Sequence edits to a nanobody modelled against the chaperone NapD

The target was the chaperone NapD from Planctomycetota, possibly a single domain of it: MPLLFGEASAVPISGLIVTFQSSVAEHSNTIAVLRKIPEIDIGESAGSKLAIVIDSETKRRDQEIWDTVQQLPGVIDLAVAMVAFDEDHQAN

The starting nanobody, numbered sequentially along its chain, was: QVQLQESGGGLVQPGGSLRLSCAASGSFDIGNMPGWYRQVPGKERELVATITRSGILIFADSARGRFTISRGNAKNTVYLQMNNLKPEDTAVYYCWSSLSGSYFGGTWGQGTQVTVSS

Predicted structure:
């Protein structure tokens, strides 16, 4: 089932690119917050960009995590790189 | 332009307590993700504690069990209660917050010195 307006079914797993105002290595204060959010898996970084994955149980929790990441020190952009649904997308 | 002002820092003996306050200037409200960070000279600014929009508390390991973060009854303040202070807690403490209506970014306060020394 592709994602439809209204989000009536499942909360997707989101691959995001976080962009910092300078090198990721200079933002350990924000990384420390991300590491303490259980729904976030931290991926690789390159320059000012950090890959993360968000897998939330509810739409409300997903929105809160997005808002949290956007409002942390040094973050200037948050962009979707990938969206996946659990079993509906992985069913064979 | 909205500014954050910290207060409540000072000199305290080991084992003592301090309460830091952070207030937004004028009638502007503290935003969704206020937090306390600290900096020792020569090191980068590090997390101490932050509170999410839903009220979940996130602490650095060094602060857990000793520090508490809360929002004030007024919407323009956030507090850090620091108990059982240790010499390694000596730093300049900074408030960070997005301000109401901000999507990206926020502002830092000017900092308040905390010194834990006998």
């Amino acid at each position: 089932m592709p994602l439809l307006f209204g989000e009536a079914s499942a909360v997707p797993i989101s691959g995001l690119i976080v962009t910092f105002q300078s090198s990721v290595a200079e933002h350990s204060n924000t990384i420390a917050v991300l590491r303490k959010i259980p729904e976030i898996d931290i991926g690789e970084s390159a320059g000012s960009k950090l890959a993360i994955v968000i897998d939330s149980e509810t739409k409300r929790r997903d929105q809160e995590i997005w808002d949290t990441v956007q409002q942390l020190p040094g973050v200037i952009d948050l962009a979707v790189a990938m969206v996946a649904f659990d079993e509906d997308h992985q069913a064979n | 332009q909205v500014q954050l002002q910290e207060s409540g820092g000072g000199l305290v003996q080991p084992g003592g307590s301090l309460r830091l306050s952070c207030a937004a200037s004028g009638s502007f409200d503290i935003g969704n993700m206020p937090g306390w960070y600290r900096q020792v000279p020569g090191k980068e600014r590090e997390l101490v504690a932050t509170i999410t929009r839903s009220g979940i508390l996130i602490f650095a390991d060094s602060a857990r069990g000793r520090f508490t973060i809360s929002r004030g009854n007024a919407k323009n303040t956030v507090y850090l209660q620091m108990n059982n202070l240790k010499p390694e807690d000596t730093a300049v403490y900074y408030c960070w917050s997005s301000l109401s209506g901000s999507y990206f970014g926020g502002t830092w306060g000017q900092g308040t010195q905390v010194t834990v020394s006998s």

All structures and binding outcomes reported here were model predictions, and none was measured.

The first variant was R53S/I56L/Y103G. In the binder's CDR2, Arg53 had formed a salt bridge with target Asp67 and Ile56 had grazed target Arg61, while Tyr103 in CDR3 had brushed target Gln70 and Gln71. The combination was predicted to stabilize binding and became the working design. Ser53 hydrogen-bonded to target Thr68 and the Glu64 backbone, although neighboring hydrogen bonds to target Glu64 and Lys36 were lost. A short polar side chain may suit this helix, but no edit was isolated.

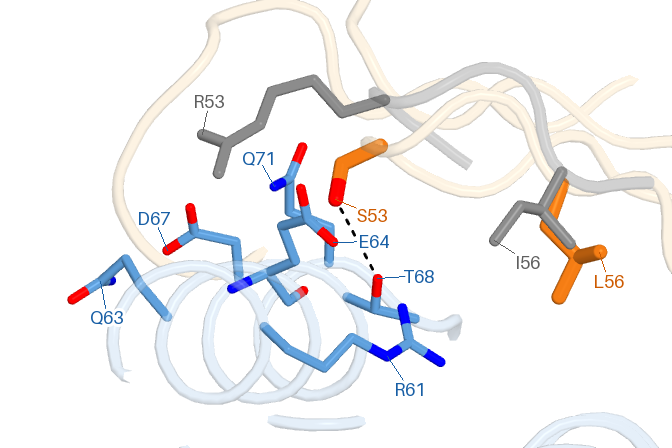
R53S and I56L near target Arg61, Glu64, Asp67 and Thr68, with old side chains gray, new ones orange and target residues blue. Each close-up shows one of several predicted models, with close polar atoms joined by dashes; the text follows the consensus of the predictions, so the two can differ.

S100I changed a CDR3 serine at the fringe of target Gln71. The variant was expected to bind less avidly than the working design and was dropped. Ile100 found no stable partner, and binder Thr50 and Ser53 lost contacts, suggesting that the hydrophobic branch disturbed the fit without being buried.

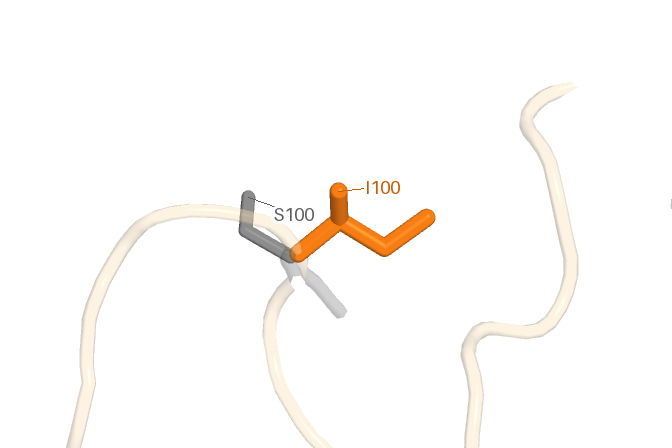
S100I, with no target residue close enough to draw.

G31N/F104G altered Gly31 in CDR1, which had no persistent contact, and Phe104 in CDR3, which lay against target Gln70 and the stretch from Val75 to Leu78. The model indicated that it probably bound less strongly, and it was discarded. Asn31 stayed clear of the target and Gly104 only skimmed it, so the missing ring was the likelier cause.

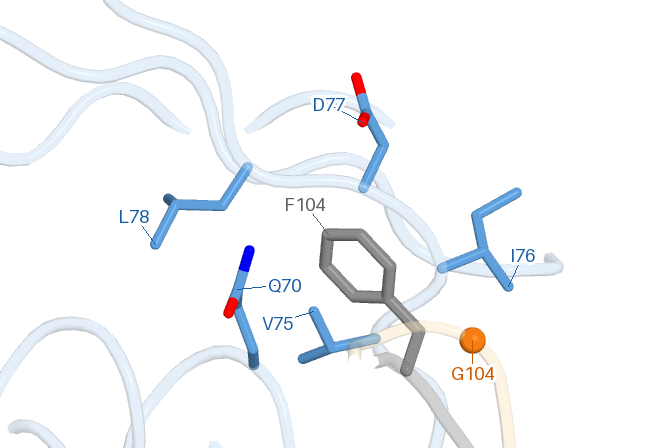
F104G beside target Gln70 and Val75 to Leu78.

In S54Q/I58Y/G101F, the original binder residues had rested on target Glu64, rested on Lys36 and grazed Gln71, respectively. Predicted affinity fell sharply, and the edits were not kept. The model could not place the binder reliably. Each edit added bulk, so crowding was plausible.

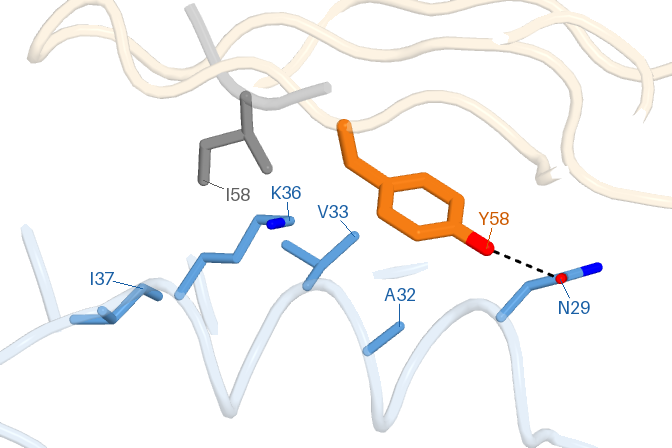
I58Y near target Ala32, Val33 and Lys36.

N32Q/S98D/G101T centered on target Gln71, to which binder Ser98 had hydrogen-bonded and which Asn32 and Gly101 had touched lightly. Modelled affinity slipped a long way, and the variant was set aside. The binder shifted, Asp98 lay against target Pro73, and Gln32 and Thr101 had no lasting contacts. Trading a neutral hydroxyl for a charge may have disrupted the fit around target Gln71.

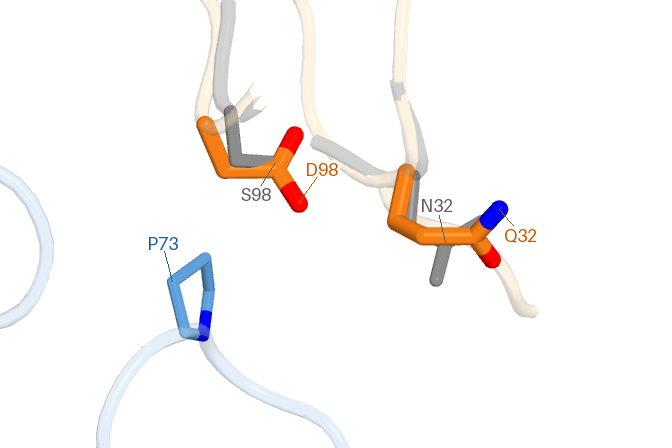
S98D and N32Q with target Pro73, the old binder superposed on the new pose.

N32L/I58D/F104S replaced the binder's light contact with target Gln71, its packing on Lys36 and the CDR3 ring. For predicted binding, the set was highly detrimental and was rejected. No dependable pose emerged, possibly because two hydrophobic contact residues had become small and polar.

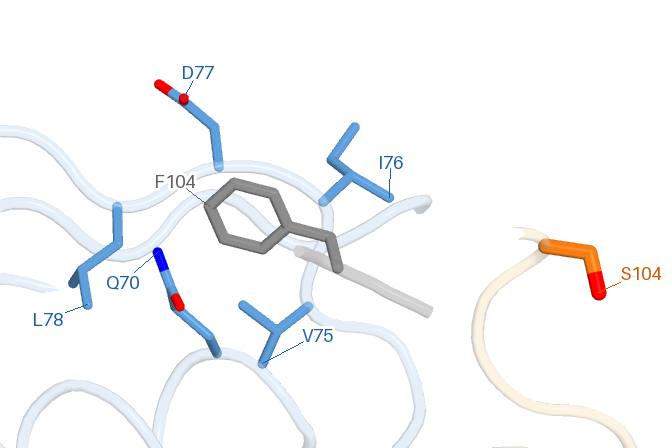
F104S near target Gln70 and Val75 to Leu78, superposed on the earlier pose.

I58S/W96M/F104Y changed binder Ile58 and Phe104 again, along with Trp96 in CDR3, which had hydrogen-bonded to the target Gln71 backbone and covered Leu72 and Pro73. The computed verdict was strongly destabilizing, leaving the working design unchanged. The binding position became uncertain. Methionine cannot supply the indole's hydrogen bond, but the other edits may also have contributed.

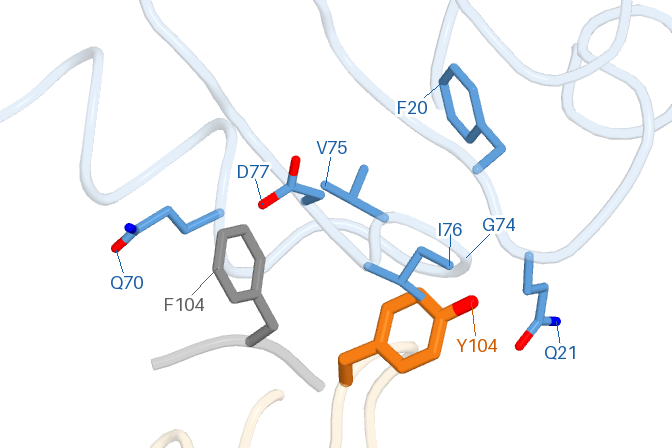
F104Y near target Gln70, Val75 and Ile76, superposed on the earlier pose.

M33G/F104G removed both the CDR3 ring and a CDR1 side chain that had packed against target Thr68, Gln71 and Leu72. This binder was expected to bind far less avidly and was dropped. Neither glycine held a contact, and binder Ser98 no longer packed on target Gln71, consistent with too little nonpolar surface remaining.

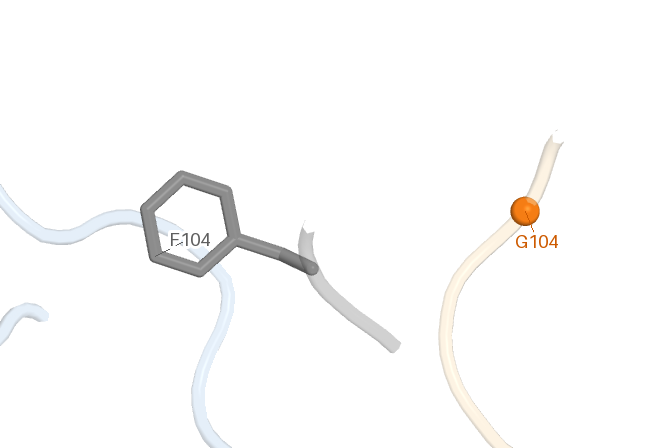
F104G, with the old binder superposed on the new pose and no target residue close enough to draw.

I58R/G103S/F104A altered the binder's contact with target Lys36, a glycine that had brushed Gln70 and Gln71, and the adjacent ring. By prediction, it probably bound much less strongly, and it was discarded. No convincing complex was obtained. Arginine may have repelled target Lys36, and alanine offered little packing surface.

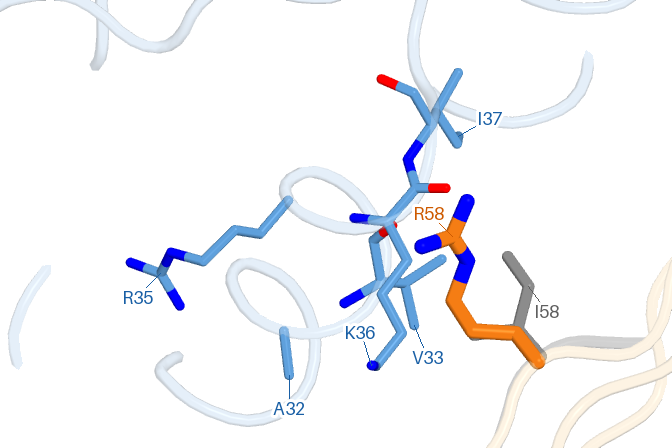
I58R near target Arg35 and Lys36, superposed on the earlier pose.

F104G alone removed the ring from target Gln70 and Val75 to Leu78. Predicted affinity fell steeply, and Phe104 was retained. The model no longer settled on a pose, which suggested that this side chain anchored CDR3 at the target's strand.

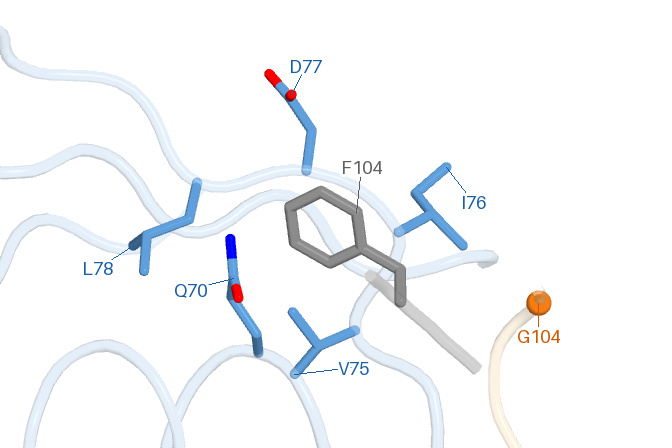
F104G by itself near target Gln70 and Val75 to Leu78, superposed on the earlier pose.

G31N alone changed the CDR1 glycine that had lacked a regular partner. Modelled affinity climbed, and the variant became the working design. Asn31 only grazed target Gln71, too little to explain the gain, though it may have steadied the loop. The earlier loss with G31N/F104G therefore appeared to stem from F104G.

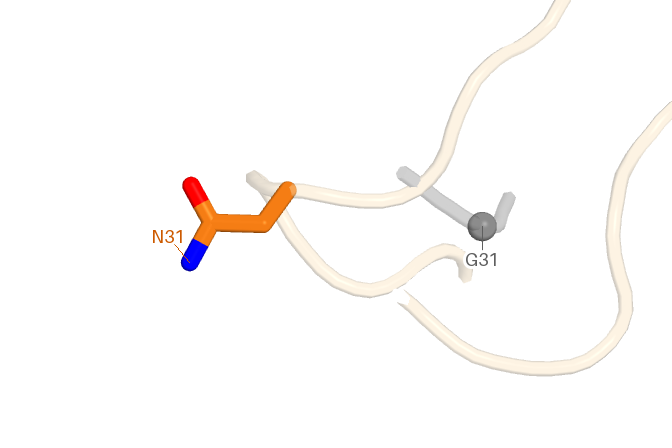
G31N, with the old binder superposed on the new pose and no target residue close enough to draw.

M33G/S100I replaced binder Met33, which had packed on target Thr68, Gln71 and Leu72, and Ser100, which had brushed Gln71. The pair was predicted to be very detrimental to binding and was not kept. Gly33 preserved only a backbone hydrogen bond to target Gln71, binder Ser98 lost its own, and binder Arg64 approached the like-charged target Lys36. Lost packing probably compounded the penalty seen with S100I.

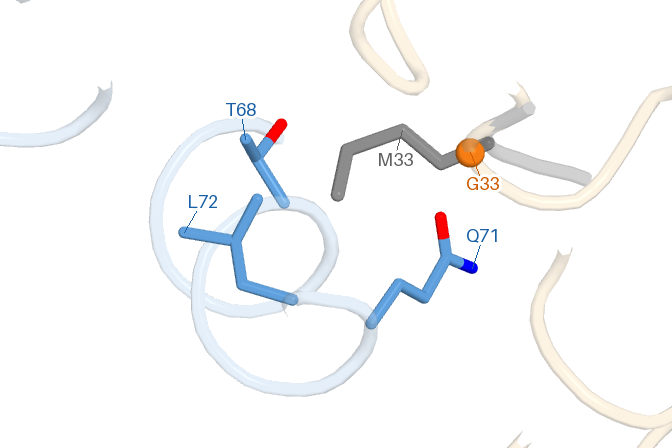
M33G beside target Thr68, Gln71 and Leu72.

T50R/G105N changed a CDR2 threonine resting on target Val33 and a CDR3 glycine marginally touching target Gln70 and Val75. It was modelled as strongly destabilizing for binding and was rejected. The pose was unresolved, perhaps because a long, charged arginine fitted poorly against the valine.

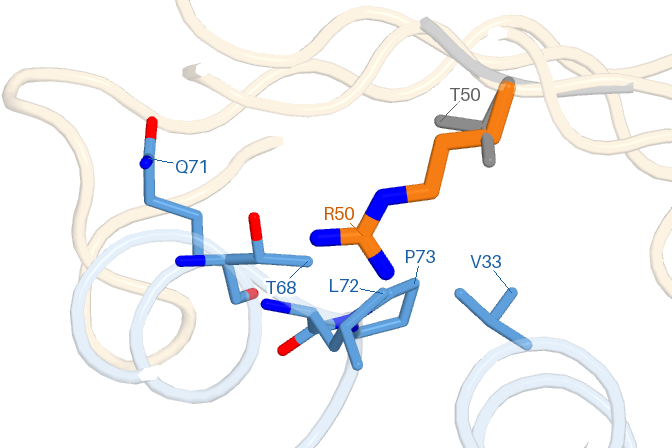
T50R near target Val33, Thr68 and Leu72, superposed on the earlier pose.

T52V/F59E edited CDR2, where Thr52 had packed on target Thr68 and Phe59 had grazed target Lys36. The binder was expected to bind more avidly than the working design and replaced it. The new residues kept those contacts, while binder Ser53 gained packing on target Asp67 and Thr68 and a backbone hydrogen bond to Thr68. Valine may have seated the loop better, and glutamate may have complemented the lysine, although no salt bridge appeared. Their contributions were not separated.

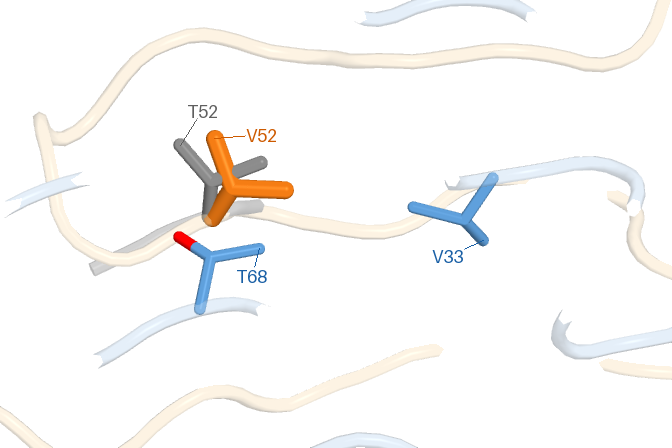
T52V beside target Val33 and Thr68.

S54E/G103P/F104L changed binder Ser54, which had lain against target Glu64, Gly103, whose backbone now hydrogen-bonded to target Gln70, and the Phe104 ring. The model suggested that it probably bound far less strongly, and it was dropped. No reliable pose remained. Charge repulsion at target Glu64, a rigid proline lacking an amide hydrogen, or the lost ring could each have contributed.

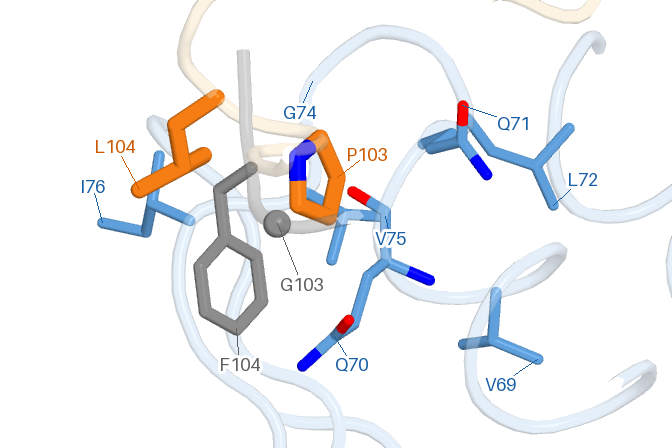
F104L and G103P near target Gln70, Val75 and Ile76, superposed on the earlier pose.

S102Y/G103Y replaced a CDR3 serine skirting target Asp67, Gln70 and Gln71 and the glycine bonded to Gln70. Computed affinity fell greatly, and the variant was discarded. The binder could not be positioned with confidence. The starting design had accommodated Tyr103, so the neighboring tyrosine or the pair may have crowded the loop.

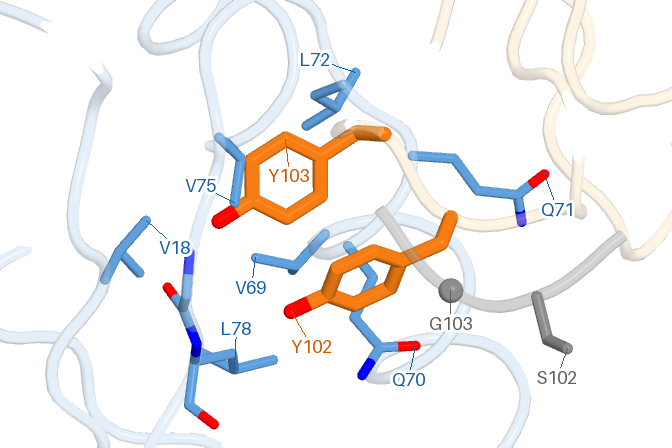
G103Y and S102Y near target Gln70, Gln71 and Leu78, superposed on the earlier pose.

S53T added a methyl group to the binder serine that had packed on target Asp67 and Thr68 and hydrogen-bonded to Thr68 and Gln71. Predicted affinity was essentially preserved, and Ser53 stayed. Threonine bonded to the same residues, suggesting that the shared hydroxyl mattered more than the methyl.

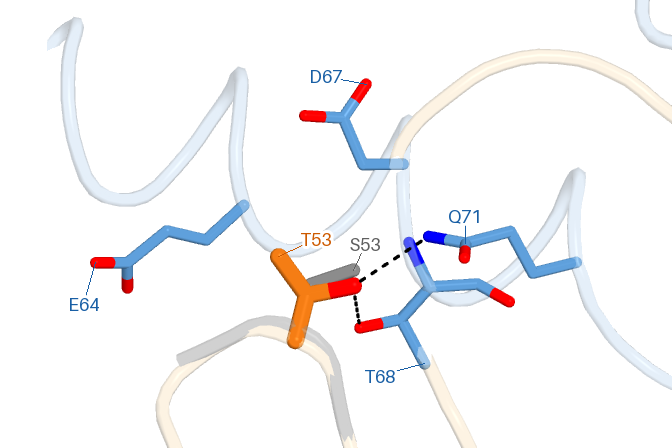
S53T beside target Asp67, Thr68 and Gln71.

F104H exchanged the ring lying on target Gln70 and Val75 to Leu78 for an imidazole. For predicted binding, it was severely detrimental and was not adopted. His104 made a backbone hydrogen bond with target Val75 but packed only on Ile76, and binder Thr50 and Ser53 lost contacts. A smaller, more polar ring apparently could not cover this patch.

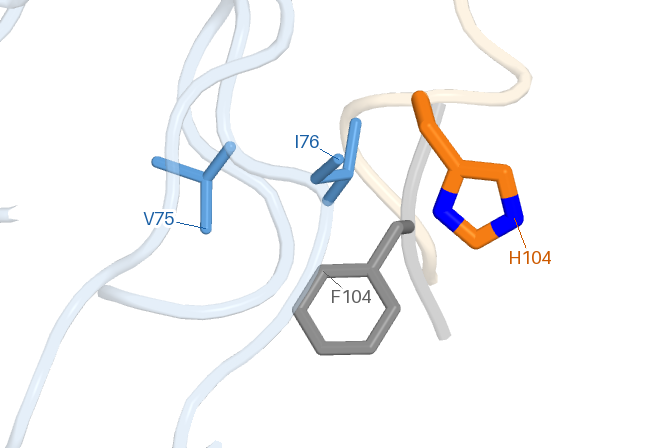
F104H with target Val75 and Ile76, the old binder superposed on the new pose.

The best design overall carried G31N/T52V/R53S/I56L/F59E/Y103G and was predicted to bind far better than the starting nanobody, with a confidently modelled interface. Its sequence was: QVQLQESGGGLVQPGGSLRLSCAASGSFDINNMPGWYRQVPGKERELVATIVSSGLLIEADSARGRFTISRGNAKNTVYLQMNNLKPEDTAVYYCWSSLSGSGFGGTWGQGTQVTVSS

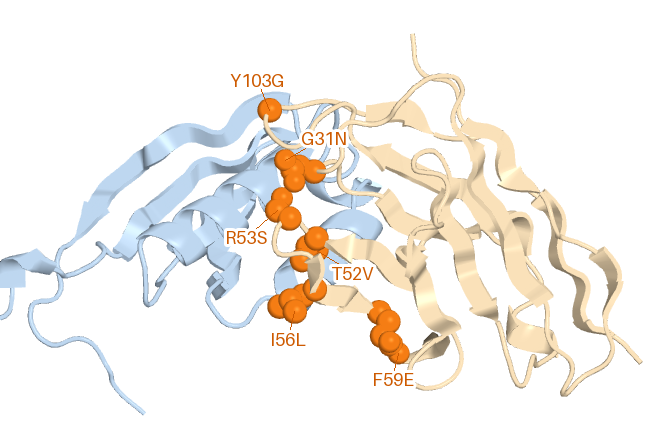
The final complex, with the target pale blue, the binder pale orange and the changed side chains as orange spheres.

The predictions most clearly favored phenylalanine at binder position 104, against target Gln70 and Val75 to Leu78. Every variant that replaced it fared worse, although only glycine and histidine were tested alone. Binder Met33 and Trp96 supplied large nonpolar surfaces around target Leu72, and the framework residues Tyr37 and Trp108 covered target Pro73. Along the target helix from Glu64 to Gln71, the favored design used small residues: serine or threonine at binder position 53, Val52, Ser54 and Ser98, and glycines at 101 and 103 that bonded through their backbones. On the other helix, binder Leu47 and Thr50 met target Val33, while Ile58 packed on target Lys36 and Asp61 paired with its charge.

Beyond preserving Phe104, the predictions favored Asn31 and avoiding isoleucine at binder position 100. On the weaker evidence of combined edits, they also argued against removing Met33, replacing Trp96 or Ile58, introducing charge at 50, 54 or 98, and adding bulk at 101 to 103.